# Reading the interface of a minibinder against a GNAT acetyltransferase

The starting design was a 63-residue helical minibinder set against an acetyltransferase (GNAT) domain-containing protein from Lachnospiraceae.

Target sequence: MDEHEVYAELAMDLRNDSPIKVPYTPQEGITFGLFKGNIETVKEAVAKVDEHWLPYFNENSEVFCGFDGDKIVSFCNVGNWGVHDGVSVGGPGCVGTIPEYRERGIGLEMVRLATELLKERGVEVSWIHFTHIKEWYMKLGYETVLVWNKYGIIEEKQ

Starting binder: VSFRIKISHLEIAQQIVELHERAFEAVDLEKTEIIVRGLKKYLGRDPEGQSYIRQLEDILAAA

Structure prediction before any mutation:
Amino acid sequence: MDEHEVYAELAMDLRNDSPIKVPYTPQEGITFGLFKGNIETVKEAVAKVDEHWLPYFNENSEVFCGFDGDKIVSFCNVGNWGVHDGVSVGGPGCVGTIPEYRERGIGLEMVRLATELLKERGVEVSWIHFTHIKEWYMKLGYETVLVWNKYGIIEEKQ
Amino acid sequence: VSFRIKISHLEIAQQIVELHERAFEAVDLEKTEIIVRGLKKYLGRDPEGQSYIRQLEDILAAA
């Protein structure tokens, strides 16, 4: 019998004074911050990672990046997902690093800083939807809160 | 209905609706069906849930 594809929902509670940490130092010479400029520049990097993500990057997107000089080498959307039961929620989405810059600690540091930005803005929970790479995000302290497959929720953390 | 169920269904439903308006061909219909089932199961009596069920079913019907 084939195993069903499994997705995780992850969350990090930002309602504390604890800094978000990474287990290792990113490559030297990389800077990080919100993208300013023409979104087409971001799309060039996105296309090197996953062309299916291109529609998620548009003139209304807020994008956080890693840069090598002027070159975008890592990116994510900074998501605002509103208020639910009085709790402000946001999170990084469409997280990518271009192939030649992978495995250098750049992507995880970018996500750490994007999450710190959300925390600085007063977002109370950072949420990652539908991930296949939960262990990577868990290195920052994200925790699994739901697991599901095509039939629905198969695990909910109490 | 738990906070986690609300986030995982309502936010994804909103993303699907927004994606459909911008690039309908990029919508993942299988995930859309999963979300509709969850909305009906957990949020079928919630006004926001009911609204997303209608919108997502329209998307599925047009596919």
């Amino acid at each position: 019998m084939d195993e069903h594809e499994v997705y995780a929902e992850l969350a990090m509670d930002l309602r504390n004074d604890s800094p978000i940490k990474v287990p290792y130092t990113p490559q030297e010479g990389i800077t990080f911050g919100l993208f300013k400029g023409n979104i087409e520049t971001v799309k060039e990097a996105v296309a090197k990672v996953d062309e299916h993500w291109l529609p998620y990057f548009n003139e209304n997107s807020e994008v956080f990046c890693g840069f090598d000089g002027d070159k975008i080498v890592s990116f994510c959307n900074v998501g605002n997902w509103g208020v639910h039961d009085g709790v402000s929620v946001g999170g990084p989405g469409c997280v990518g690093t271009i192939p030649e810059y992978r495995e250098r600690g750049i992507g995880l540091e970018m996500v750490r800083l994007a999450t710190e930005l959300l925390k600085e803005r007063g977002v109370e929970v950072s949420w990652i939807h539908f991930t296949h790479i939960k262990e990577w995000y868990m290195k920052l302290g994200y925790e699994t809160v739901l697991v599901w497959n095509k039939y629905g929720i198969i695990e909910e953390k109490q | 209905v738990s906070f986690r169920i609300k986030i995982s269904h309502l936010e994804i439903a909103q993303q699907i609706v927004e994606l459909h308006e911008r690039a309908f061909e990029a919508v993942d219909l299988e995930k859309t069906e999963i979300i509709v089932r969850g909305l009906k199961k957990y949020l079928g009596r919630d006004p926001e849930g009911q609204s997303y069920i209608r919108q997502l079913e329209d998307i599925l019907a047009a596919a």

Nothing was measured at the bench; all structures and effects on binding were computed.

The binder's first helix supplied most of the interface. Its F3 and I7 rested on target H84 and V89, its I12 on target H129, F130 and W148, and its L19 on target P55 and Y56. The second helix leaned on target F130, W148, K150 and I153. Each step changed the baseline, meaning the best design so far, and was judged against it.

## Step 1: I12S

After I12S, predicted affinity was far lower. Isoleucine had rested against the rings of target H129, F130 and W148. Small, polar serine probably left them poorly covered, and no reliable pose emerged.

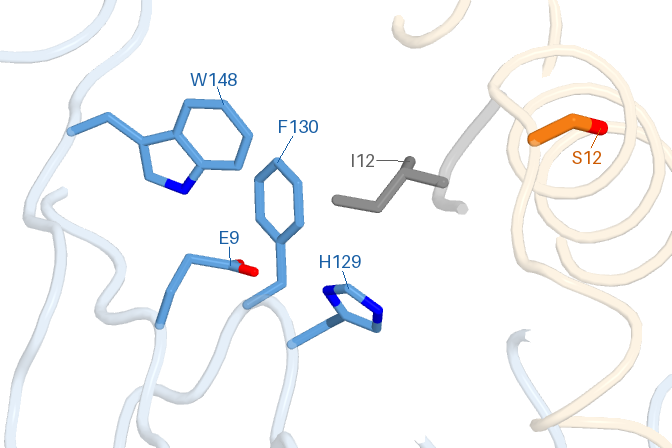
I12S overlaid on the baseline pose, with the old side chain gray, the new one orange and target H129, F130 and W148 blue. Here and below, any dashes link polar atoms that lie close in one sampled model; the text follows the consensus of the predictions, so the two can differ.

## Step 2: I12M

Given I12M, the binder was expected to bind far worse. Methionine kept the position hydrophobic, yet the variant could not be placed with confidence. Isoleucine's compact, branched shape may therefore have mattered too.

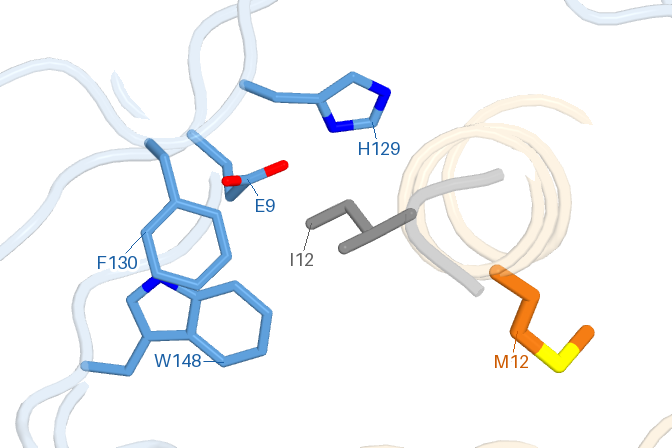
I12M on the baseline pose, beside target H129, F130 and W148.

## Step 3: I34Y

With I34Y, modelled affinity fell sharply. On the second helix, I34 had lain against target K150. Tyrosine may have been too bulky there, though no dependable pose was available to check.

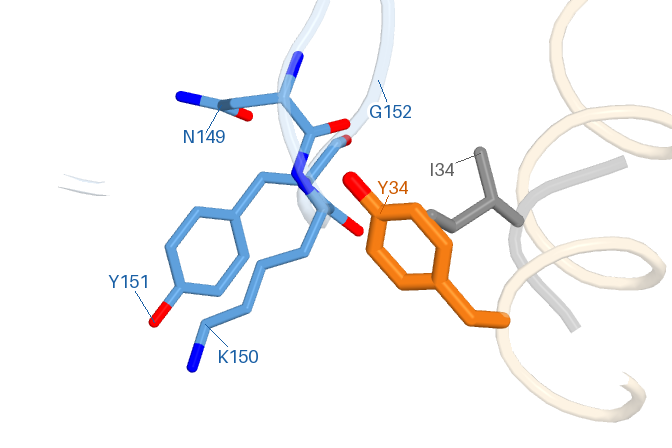
I34Y on the baseline pose, beside target N149, K150 and Y151.

## Step 4: I7V and A23L

I7V with A23L was predicted to bind far more loosely than the baseline. Binder I7 had touched target H84, V89 and W127, while A23, in a binder loop, had touched target P55. The new pose was uncertain, and this step could not separate the changes.

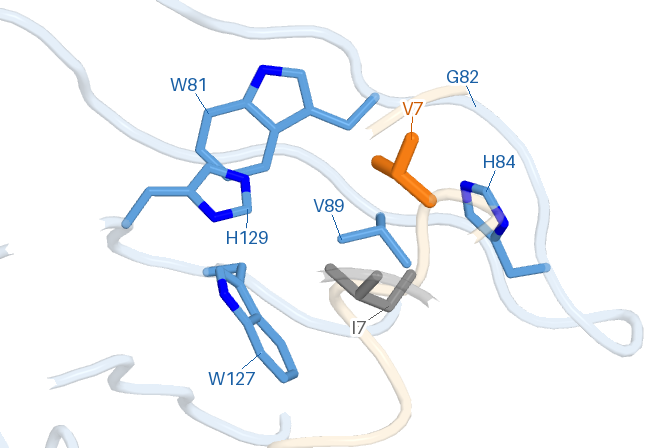
I7V on the baseline pose, among target W81, H84, V89 and W127.

## Step 5: I12Q

Following I12Q, computed binding was far worse. Glutamine offered a polar amide to the target rings that isoleucine had covered, probably a poor match, and no trustworthy pose resulted.

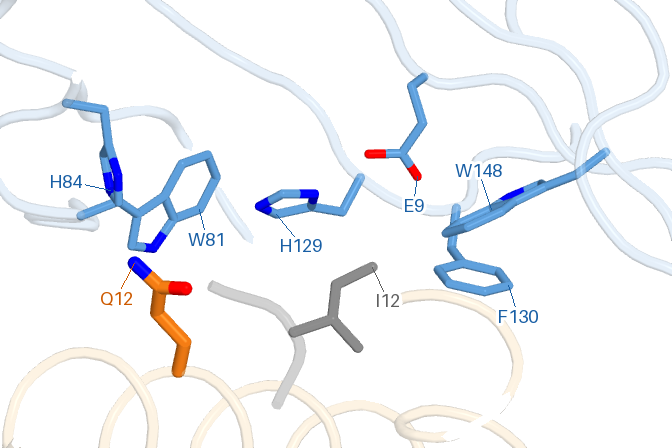
I12Q on the baseline pose, near target H129, F130 and W148.

## Step 6: I7V

What I7V did alone was greatly reduce predicted binding, so A23L was not needed to explain step 4. Valine is one carbon smaller and may have filled the space by target H84, V89 and W127 too loosely in this design, whose placement became uncertain.

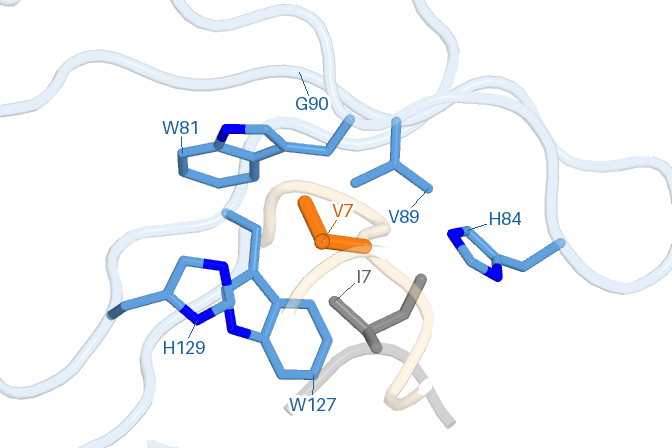
I7V on the baseline pose, facing target H84, V89 and W127.

## Step 7: R4Y

After R4Y, predicted affinity was higher, and the change was carried forward. Early in the first helix, arginine had formed a salt bridge with target E156 and a hydrogen bond to the backbone of target K157. Tyrosine gave up both but stayed against target W127, V145 and L146, a hydrophobic patch that plausibly suited a ring better than a charge.

Elsewhere, binder E30 gained a hydrogen bond to the backbone of target M1, while binder S8, A23 and Y42 lost packing contacts.

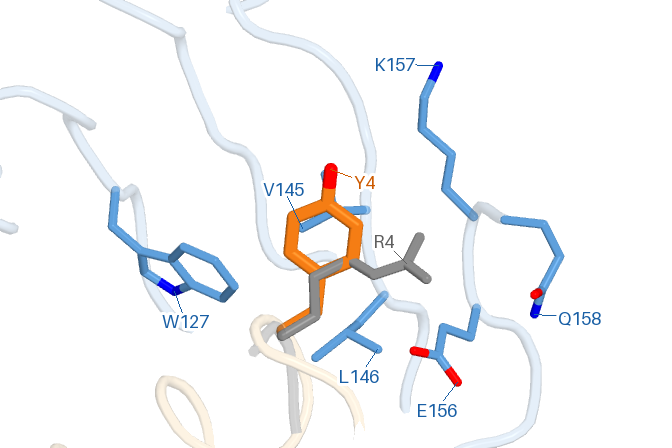
R4Y among target W127, V145, L146, E156 and K157.

## Step 8: E11L and I35F

Given E11L and I35F, the binder was expected to bind worse. Leucine kept contact with target W81 and reached W127, but lost glutamate's hydrogen bond to target H84. On the second helix, F35 found no lasting partner where isoleucine had met target W148. Either loss could have contributed.

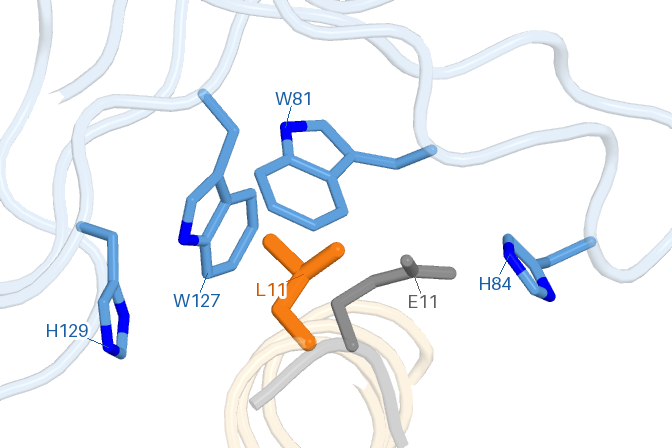
E11L near target W81, H84, W127 and H129.

## Step 9: E11S

With E11S, modelled affinity dropped steeply. Glutamate had lain against target W81 and hydrogen-bonded to target H84. Serine may have been too short to keep that bond, but the pose was too uncertain to tell.

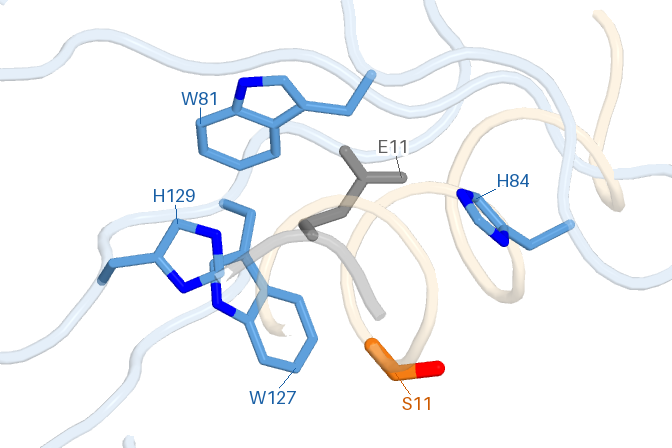
E11S on the baseline pose, near target W81, H84 and H129.

## Step 10: L19F and E30D

L19F with E30D was predicted to bind far more loosely. Phenylalanine still met target P55 and Y56, but binder R22 and A26 lost their hold on P55. On the second helix, the shorter aspartate lost glutamate's packing and hydrogen bond with target M1.

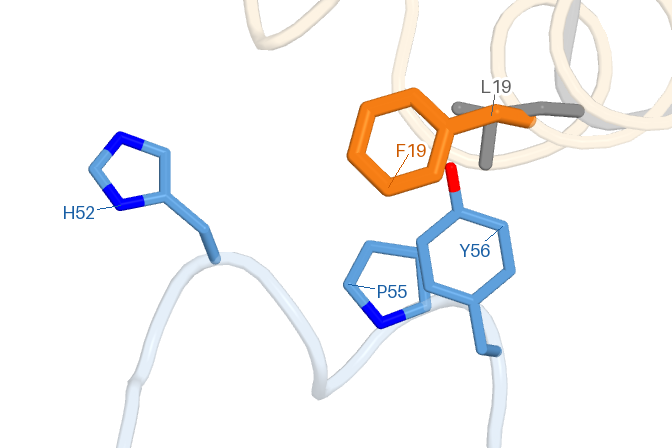
L19F beside target H52, P55 and Y56.

## Step 11: I5V

Following I5V, computed binding was worse. Valine kept isoleucine's contacts with target I153 and E156, and binder Y42 regained contact with I153. The contacts did not explain the decline.

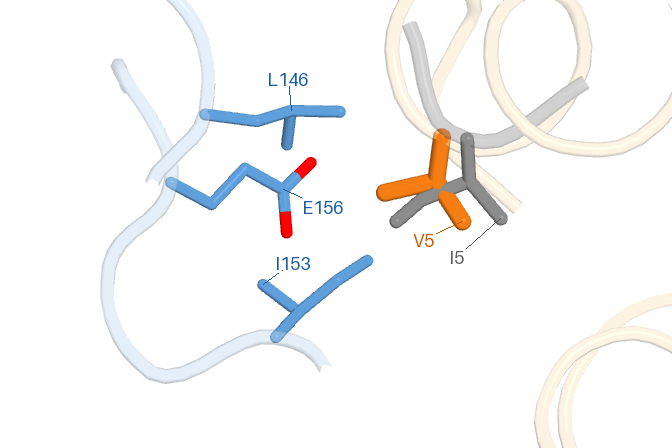
I5V near target L146, I153 and E156.

## Step 12: L19F

What L19F did alone was sharply reduce predicted binding, without any help from E30D. The ring stayed on target P55 and Y56, but binder R22 and A26 again let go of P55, and binder F3 left target V89. Although binder E11 and A23 gained contacts, the extra bulk may have shifted the helix unfavorably.

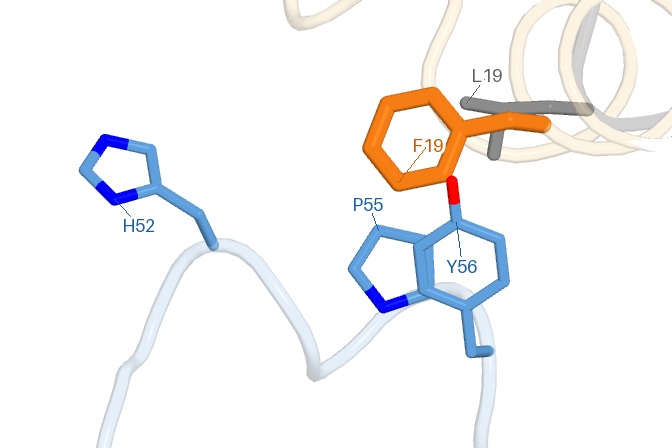
L19F facing target H52, P55 and Y56.

## Step 13: H9F

After H9F, predicted affinity was lower. Histidine had touched target W148 and I153, whereas phenylalanine kept only I153. Binder I35 also lost target W148, suggesting that the larger ring disturbed how both helices met that tryptophan.

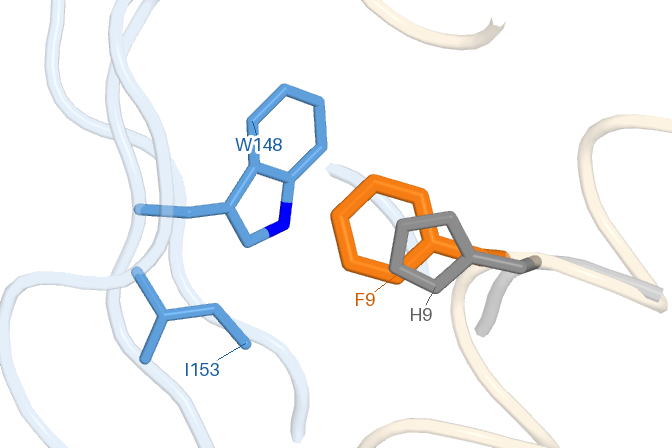
H9F beside target W148 and I153.

## Step 14: S8Q

Given S8Q, the binder was expected to bind worse. Serine had only grazed the target, while glutamine reached target E9 and L146. However, binder H9 and I35 lost target W148, and binder F3 lost target V89, so the added reach may have cost packing elsewhere.

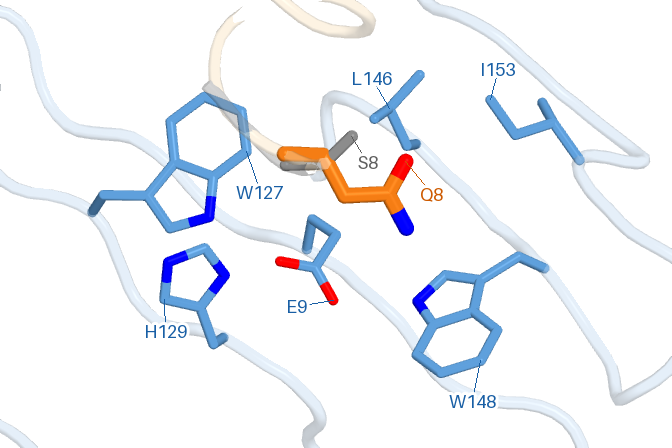
S8Q among target E9, W127, L146 and W148.

## Step 15: L10H and L19W

With L10H and L19W, modelled affinity fell greatly, and the pose became unreliable. Binder L10 had touched target H84, and binder L19 target P55 and Y56. The L19F result made tryptophan's bulk a reasonable suspect, but neither change was tested alone.

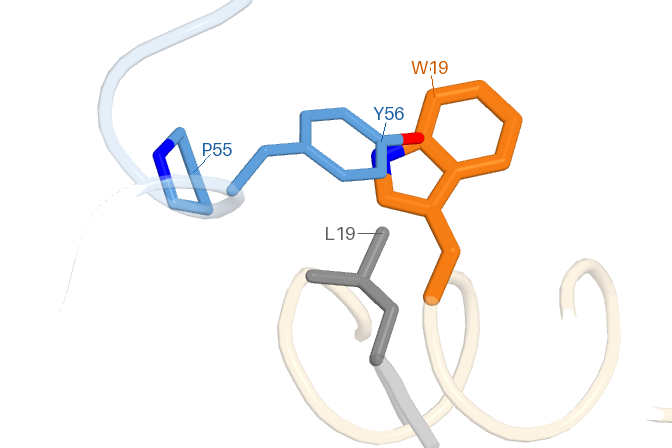
L19W on the baseline pose, beside target P55 and Y56.

## Step 16: I7V

I7V was now predicted to bind more tightly than the baseline, and it was kept alongside R4Y. Valine preserved the contacts with target H84, V89 and W127. Binder S8 settled against target E9 and binder E11 against target H84, while binder I5 traded target E156 for L146.

The same change had fared far worse in step 6, and only R4Y distinguished the two backgrounds. Tyrosine may have seated the helix so that a smaller residue at position 7 let its neighbors approach the target.

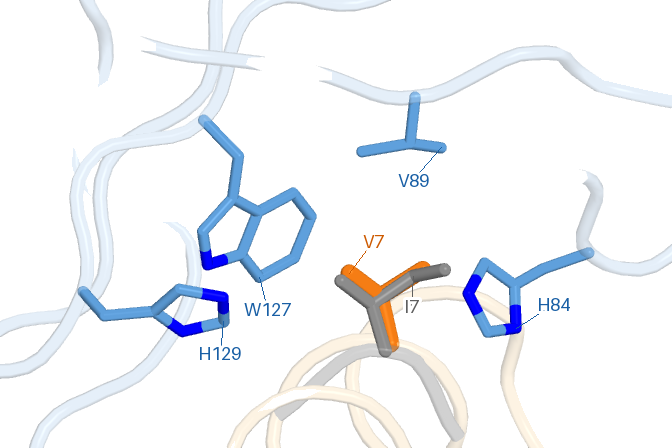
I7V among target H84, V89, W127 and H129.

## Step 17: S8H and E11S

Following S8H and E11S, computed binding was better, and both joined the baseline. Histidine kept serine's contacts with target E9 and W148, added a hydrogen bond to E9 and reached target L146. Binder S11 stayed on target W81 and hydrogen-bonded to target H129 instead of H84. Binder I12 gained target F130 and binder Q14 bonded to the backbone of target N80, although binder H9 and I35 lost target W148.

E11S alone had fared far worse in step 9. Binder H8, V7 or both may have made serine acceptable, but neither new change could take sole credit.

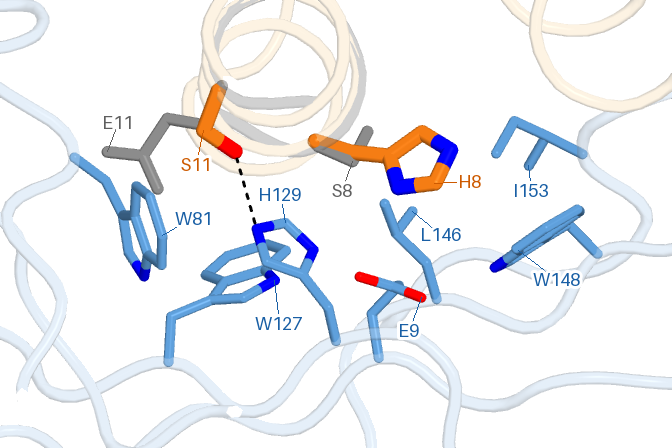
S8H and E11S among target E9, W81, H129, L146 and W148.

## Step 18: I12S

What I12S did here was again greatly reduce predicted binding. Isoleucine had covered target H129 and F130, and serine gave no credible pose. The nearby changes apparently had not removed the need for that hydrophobic contact.

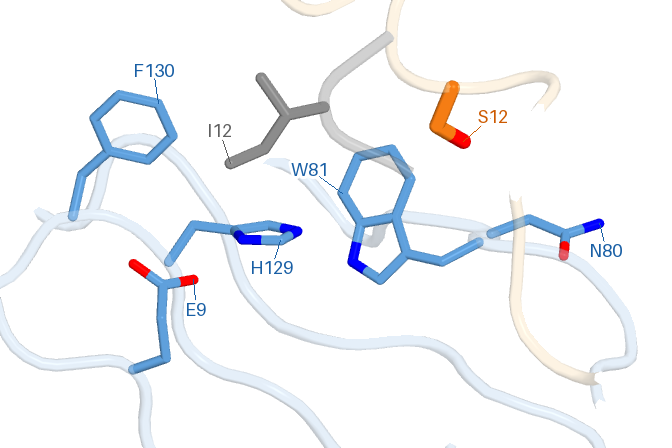
I12S on the baseline pose, near target W81, H129 and F130.

## Step 19: Y4W and K6W

After Y4W and K6W, predicted affinity was lower. Binder W4 stayed on the hydrophobic patch, exchanging target K157 for A11. Binder W6 met target H84 but gave up lysine's salt bridge with target D85, and binder F3 lost target V89 and V125. The missing charge pair or crowding by either ring could have been responsible.

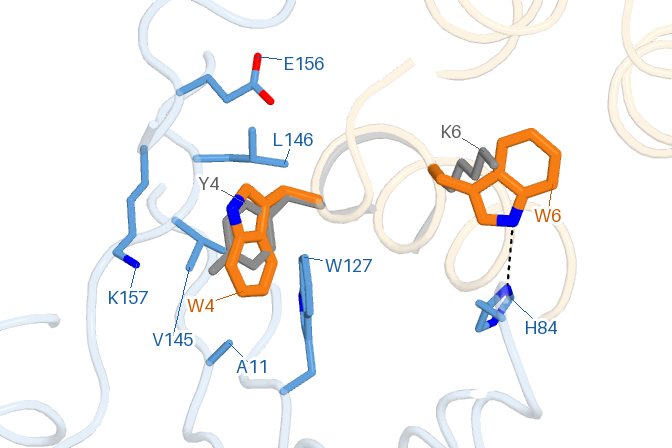
Y4W and K6W near target A11, H84, W127, V145 and L146.

## What this target wants from a binder

The best design carried R4Y, I7V, S8H and E11S. It had a confidently modelled interface and was predicted to bind far better than the start.

Final binder: VSFYIKVHHLSIAQQIVELHERAFEAVDLEKTEIIVRGLKKYLGRDPEGQSYIRQLEDILAAA

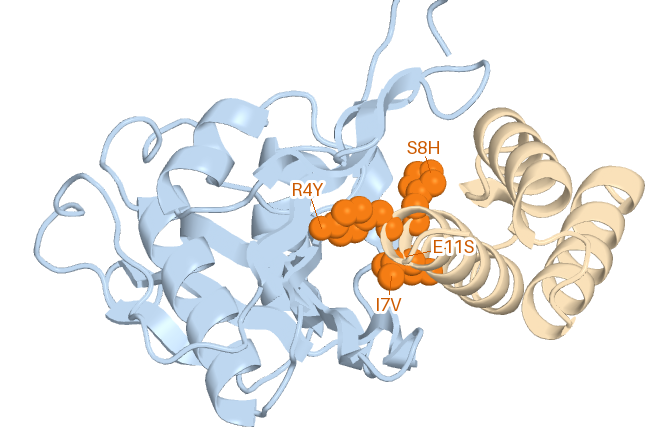
The final complex, with the target pale blue, the binder pale orange and side chains that differ from the start as orange spheres.

The predictions favored an interface carried by the binder's first helix, with tyrosine at position 4 against target W127, V145 and L146, isoleucine at 12 against target H129 and F130, and leucine at 19 against target P55 and Y56. Valine at 7 was favored only once binder Y4 was present. In that setting, histidine at 8 and serine at 11 were favored together, hydrogen-bonding to target E9 and H129 respectively. The best design also kept its F3 against target V87 and V89, and its K6 paired with target D85.

The predictions argued against serine, glutamine or methionine at binder position 12, phenylalanine at 9 or 19, tyrosine at 34, valine at 5 and glutamine at 8. They also warned against shortening positions 7 or 11 without the accompanying changes, since the preferred size there depended on the rest of the helix.